# Designing a minibinder against a Bacillales flavoprotein

The target is a flavoprotein from Bacillales.

Target sequence: MEVTFRQFLDTYLEAWRSSSLTDLKEMISPDYQAREITGGEIDDFGYKESINGWEQGFQFVKESNAKWIVDEISIIPLRADESMVILSATMMINENKLETANLLFQTFKRNSQDEWKLVRSHIEAGIPNSQLDRIQFKSFVE

Starting binder: MPRRSFDELLDEIERQADEDEDAAADVVIALFRFFEAERERGRRYSREEIEAALEVFRLPVSPYPPEVLEELVEHLLE

All structures and binding outcomes here are computed predictions, based on a model's assessment of the interface rather than on measurement.

## Round 1

The starting design, our first reference, receives E38D, Y45R, A53I and F57Y and becomes a far poorer predicted binder. Originally, binder Glu38 pairs with target Arg120, while binder Tyr45, Ala53 and Phe57 rest against target Leu78, Ile76 and Ile86, respectively. The variant cannot be placed reliably on the target, so there are no new contacts to show which mutation does the damage.

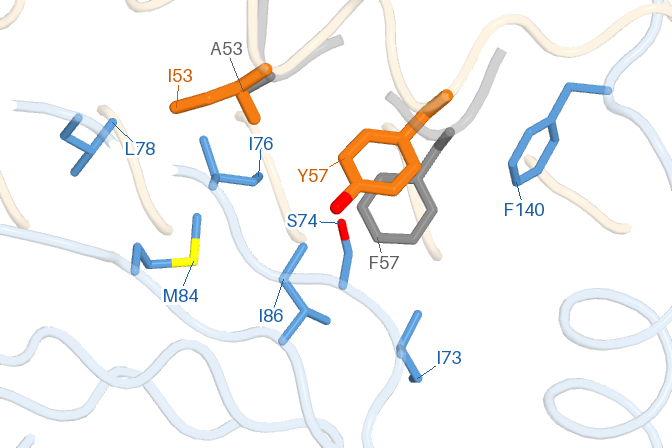
F57Y and A53I laid onto the earlier pose near target Ile76, Met84 and Ile86, with old side chains gray, new ones orange and target residues blue. Here and below, any dashes link polar atoms that lie close in one sampled model; the text follows the consensus of the predictions, so the two can differ.

## Round 2

A37S with A53I gives a far better predicted binder. Binder Ala37 simply touches target Arg35, whereas serine hydrogen-bonds to it. Binder Ile53 keeps alanine's contact with target Ile76 and also reaches Met84, plausibly covering more hydrophobic surface. Either mutation or both may be responsible, but Ile53 is evidently tolerated without its round 1 partners. Both enter the new reference.

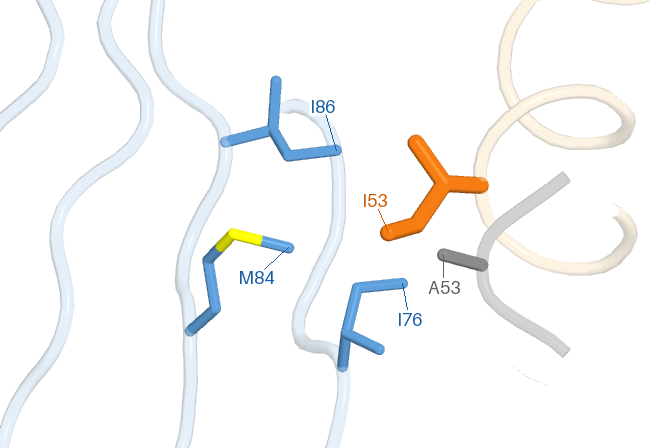
A53I beside target Ile76, Met84 and Ile86.

## Round 3

With A23G, F34N, E40F and E49G, the design is a much poorer predicted binder and has no dependable placement. In the reference, binder Phe34 lies against target Met84, Phe105 and His122, and binder Glu40 pairs with target Arg35. A small, polar asparagine probably cannot replace that ring, and glycine at binder position 49 may weaken its helix. None is kept.

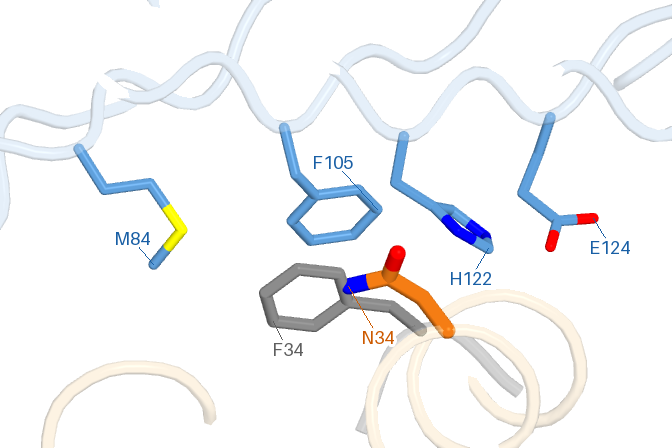
F34N laid onto the earlier pose, with target Met84, Phe105 and His122.

## Round 4

D26N, R41W, Y45R and L59G make a poorer predicted binder, so the reference stands. Binder Trp41 removes a positive charge near target Arg35 and Arg120 and spreads over both. Binder Arg45, however, gives up tyrosine's contact with target Leu78, pairing with target Glu82 but also approaching the like-charged Arg79. The hydrogen bond from binder Ser37 disappears too. These costs may outweigh the extra packing.

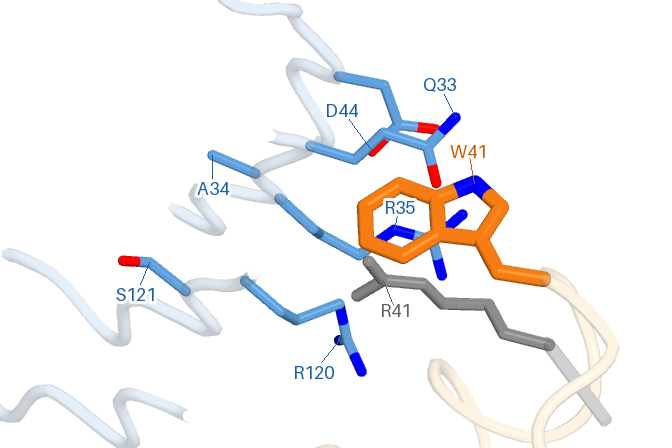
R41W among target Gln33, Arg35, Asp44 and Arg120.

## Round 5

Next come D26Y, S37Q, E49W and F57W, and the result is a far poorer predicted binder. Binder Tyr26 loses aspartate's hydrogen bonds to target Gln131, and binder Gln37 bonds to target His122 instead of Arg35. The tryptophans at binder positions 49 and 57 add contacts with target Ile76 and Ile73, respectively. Their bulk may disturb the fit nearby: touching more of the target need not help.

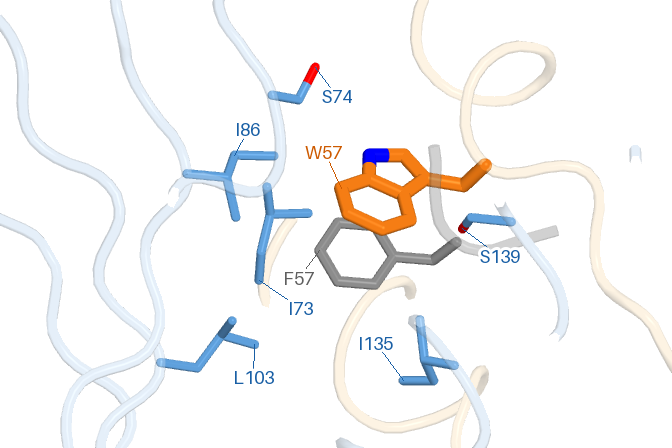
F57W with target Ile73, Ile86, Leu103 and Ile135.

## Round 6

The pair D22L and R33I yields a much poorer predicted binder. In the reference, binder Arg33 leans on target Ile37 and forms a salt bridge with target Glu124. The variant docks differently, with binder Ile33 against target Ile76 and Leu78 and binder Leu22 against target Arg120. Losing the charge pair may remove something that orients the binder.

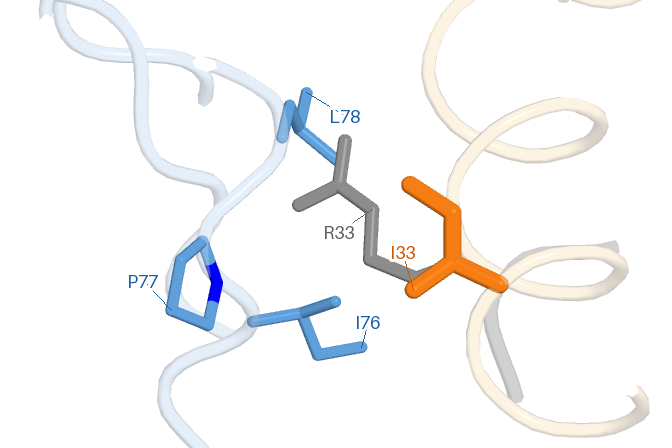
R33I near target Ile76, Pro77 and Leu78, with the old binder laid onto the new pose.

## Round 7

Carrying E38K and F57W, the variant is a far poorer predicted binder. Reversing the charge at binder position 38 ends its salt bridge with target Arg120 and leaves the lysine without a lasting partner. The binder adopts another orientation, its Trp57 meeting target Leu103 and Phe105 instead of Ile86. Repulsion, ring size or both could be responsible.

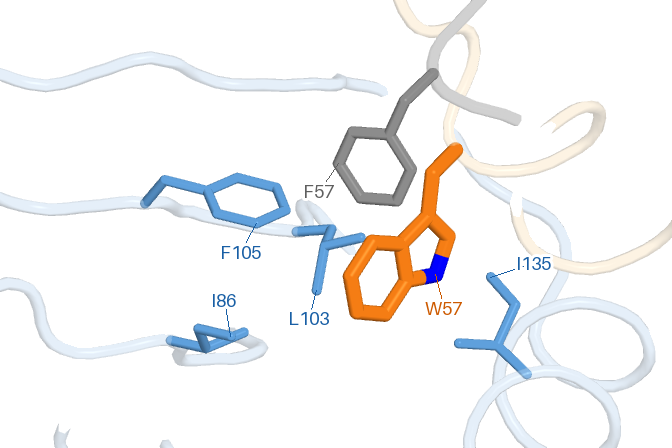
F57W near target Ile86, Leu103 and Phe105, with the old binder laid onto the new pose.

## Round 8

E40Q, E49L, I53L and V56D leave predicted binding about unchanged. Binder Gln40 loses the salt bridge to target Arg35, while both new leucines contact target Ile76 and Phe140. Binder Asp56 trades valine's contact with target Ser74 for target Phe137 and a hydrogen bond to the Lys138 backbone. Gains and losses may cancel, or each may be small. The round 2 design remains the reference.

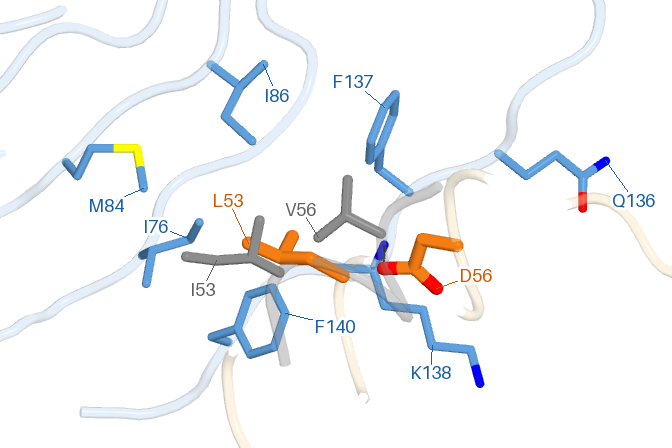
V56D and I53L with target Ile76, Phe137, Lys138 and Phe140.

## Round 9

Combining D26P and I53V produces a better predicted binder. Binder Pro26 stays against target Gln131 without aspartate's hydrogen bonds, and binder Val53 touches target Ile76 and Ile86 rather than Ile76 and Met84. Proline restricts the backbone and may steady the start of the binder's second helix, while valine may sit more comfortably on the hydrophobic strands. Their effects cannot be separated, and both are carried forward.

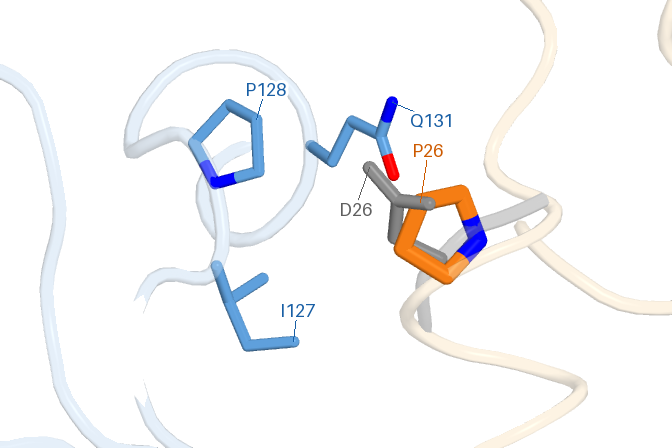
D26P beside target Ile127, Pro128 and Gln131.

## Round 10

V27L and E38Y turn this reference into a far poorer predicted binder. Binder Leu27 keeps valine's contact with target Ile135 and exchanges Gln131 for Leu103. Binder Tyr38 lies against target Arg120 but cannot supply glutamate's negative charge, and binder Ser37 loses its hydrogen bond to target Arg35. A worse match to these arginines is one plausible cause.

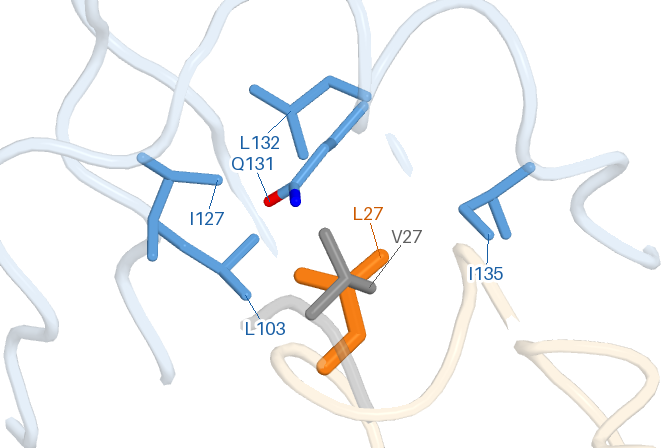
V27L with target Leu103, Gln131 and Ile135.

## Round 11

After R43F, L54R, L59G and P60Y, the design is a comparable predicted binder and is not adopted. Binder Pro60 rests on target Arg134 and Ile135; tyrosine keeps the latter contact and hydrogen-bonds to the target backbone at Gln131, Leu132 and Ile135. Binder Phe43 removes a like charge beside target Arg120, while binder positions 54 and 59 have little or no contact. The contacts do not explain the lack of gain.

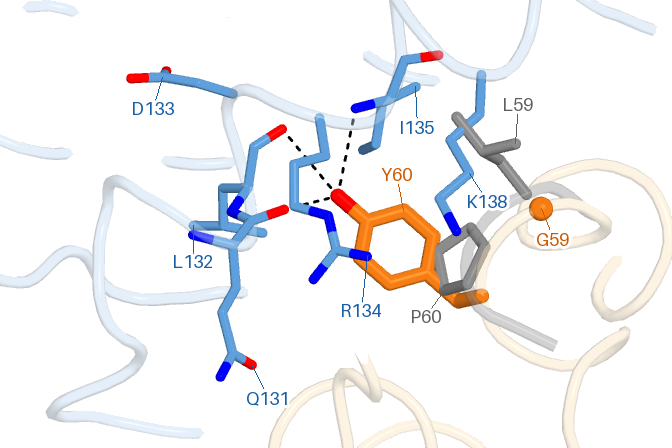
P60Y and L59G near target Gln131, Leu132, Ile135 and Lys138.

## Round 12

With E49L and Y64F, the variant is neither a better nor a poorer predicted binder. Binder position 49 moves from target Leu78 to Ile76, and binder position 64 makes no lasting contact either way. Elsewhere, binder Glu38 loses its salt bridge as binder Glu40 regains one with target Arg35, possibly in compensation. The reference is unchanged.

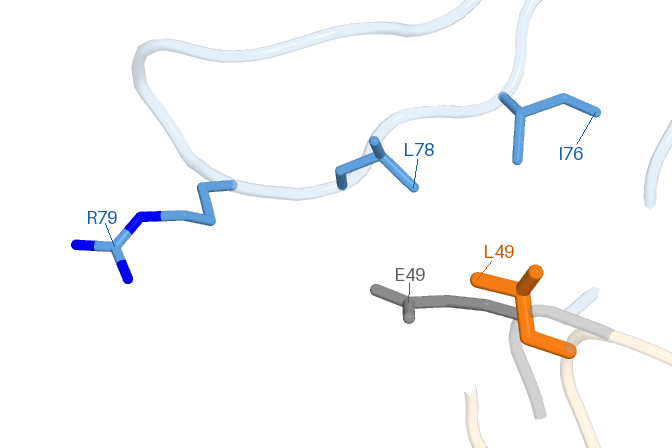
E49L beside target Ile76, Leu78 and Arg79.

## Round 13

R43Y plus Y45F results in a poorer predicted binder. Binder Tyr43 leaves target Arg120 to touch Leu78 and hydrogen-bond to Arg79, and binder Phe45 still meets target Leu78. These local changes look harmless. Farther away, binder Val53 and Phe57 lose target Ile86 and Ile135, respectively, suggesting that mutations in this loop can unsettle the next helix.

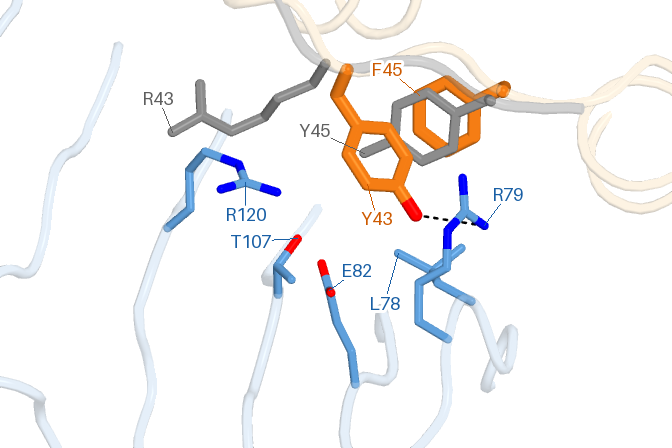
R43Y and Y45F with target Leu78, Arg79, Glu82 and Arg120.

## Round 14

Introducing A24S, A30T, S37D and F57K makes the design a far poorer predicted binder. Binder Thr30 gains a hydrogen bond to target Glu124, and binder Asp37 forms salt bridges with target Arg35 and Arg120. Yet the binder shifts, and its Lys57 abandons the patch of target Ile86, Leu103, Phe105 and Ile135 that phenylalanine covers. The new polar contacts probably cannot repay that hydrophobic loss.

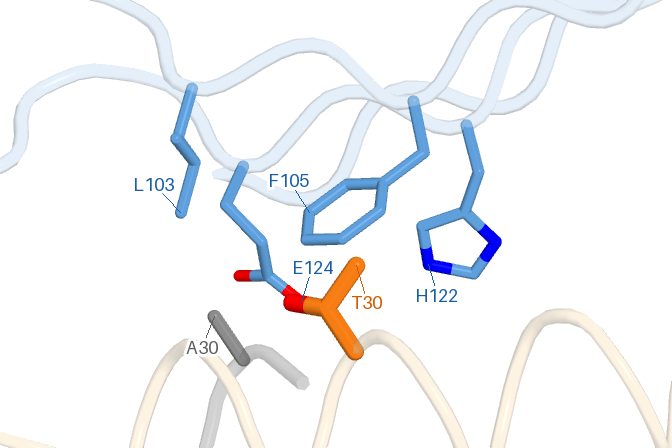
A30T with target Phe105, His122 and Glu124.

## Round 15

The mutations R33V and F57N give a much poorer predicted binder. Binder Val33, short and uncharged, only grazes target Glu124, arginine's former partner. Binder Asn57 hydrogen-bonds to target Ser74 instead of covering the hydrophobic patch. Either loss could matter, and a hydrogen bond is often weak compensation because polar groups must shed water to form it.

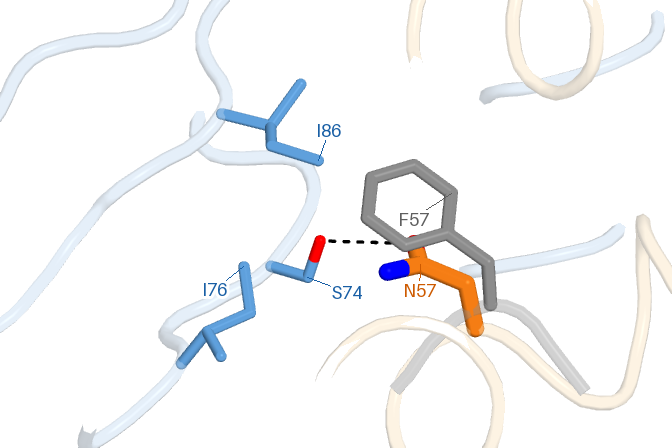
F57N near target Ser74, Ile76 and Ile86, with the old binder laid onto the new pose.

## Round 16

When E38D and F57Y are tried together, the outcome is a far poorer predicted binder. Binder Asp38 still pairs with target Arg120, but the binder shifts, and its Tyr57 retains only target Ile135 from the hydrophobic patch. The added hydroxyl may be hard to bury, or the shorter acid may pull its helix out of place. Even conservative substitutions can be costly.

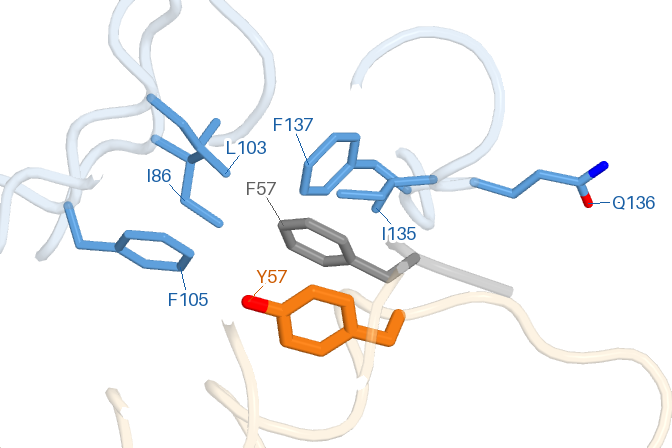
F57Y among target Ile86, Leu103, Phe105 and Ile135.

## Round 17

A variant with R33K and R58V is a far poorer predicted binder. Binder Lys33 keeps the positive charge but loses arginine's contacts with target Ile37 and Glu124. Binder Val58 removes a like charge near target Lys138, which ought to be harmless, though binder Val53 and Phe57 each lose some packing. Arginine's reach and broad hydrogen-bonding group may therefore matter at position 33.

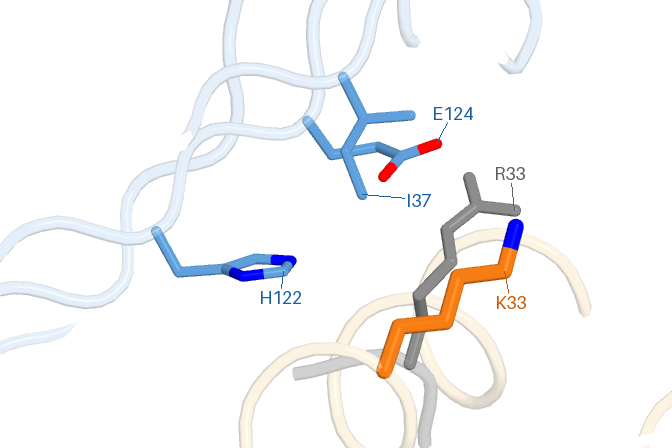
R33K with target Ile37, His122 and Glu124.

## Round 18

V27P, R58A, L59G and P60Y deliver a better predicted binder, which replaces the round 9 reference. Binder Tyr60 again bonds to the target backbone at Gln131, Leu132 and Ile135, and now touches target Phe137 as well as Ile135. Binder Ala58 removes the charge near target Lys138, while binder Pro27 and Gly59 only brush the target. Since L59G and P60Y bring no net gain in round 11, the accompanying mutations seem to matter, perhaps by easing repulsion or making room for the tyrosine.

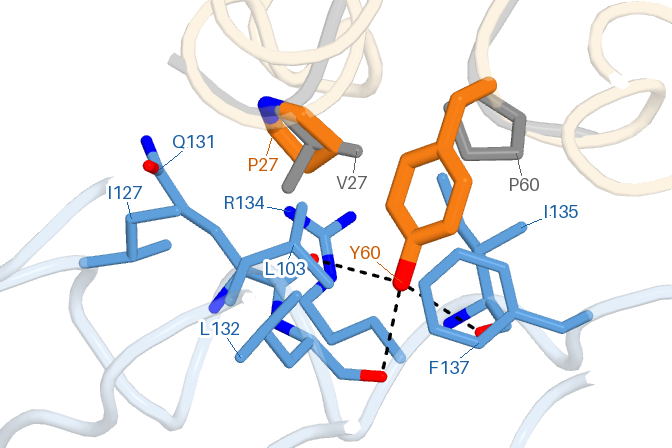
P60Y and V27P with target Gln131, Leu132, Ile135 and Phe137.

## Round 19

Adding R43T and E49I gives a roughly equivalent predicted binder. Binder Thr43 sheds both arginine's packing against target Arg120 and its likely repulsion there. Binder Ile49 touches target Ile76 in addition to Leu78, with no evident net benefit. Neither mutation is kept.

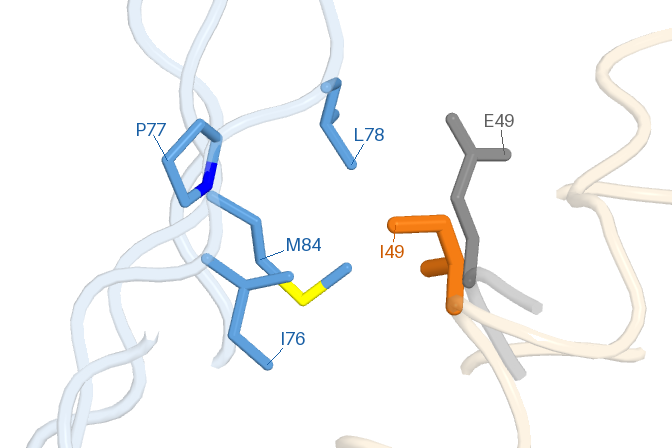
E49I beside target Ile76, Leu78 and Met84.

## The resulting design

The best design comes from round 18 and is a far better predicted binder than the start, with a confidently modelled interface. Relative to the start, it carries D26P, V27P, A37S, A53V, R58A, L59G and P60Y.

Final sequence: MPRRSFDELLDEIERQADEDEDAAAPPVIALFRFFESERERGRRYSREEIEAVLEVFAGYVSPYPPEVLEELVEHLLE

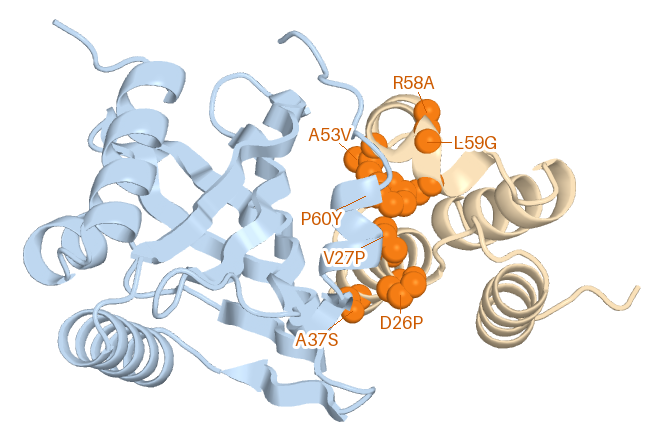
The final complex, with the target pale blue, the binder pale orange and side chains that differ from the start as orange spheres.

## What this target wants from a binder

No mutation is tested alone, so each preference is an inference. The predictions favor a closely fitted hydrophobic center: binder Phe34 against target Met84, Phe105 and His122, binder Phe57 against target Ile86, Leu103 and Phe105, and a modest aliphatic residue such as valine at binder position 53. Every replacement of either phenylalanine, even by another aromatic at 57, occurs in a far poorer predicted binder.

Around that center, they favor binder Arg33 facing target Glu124, a small hydrogen-bonding Ser37 facing target Arg35, Glu38 facing target Arg120, and Tyr45 on target Leu78. Near target Gln131 to Phe137, the preferred binder combination is proline at 26 and 27, small neutral residues at 58 and 59, and a tyrosine at 60 that reaches the target backbone. Binder positions 43 and 49 appear more permissive.

The predictions argue against polar or oversized side chains in place of the central phenylalanines, against replacing binder Arg33 or Glu38 even with residues of the same charge, and against gaining peripheral contacts at the expense of the hydrophobic center.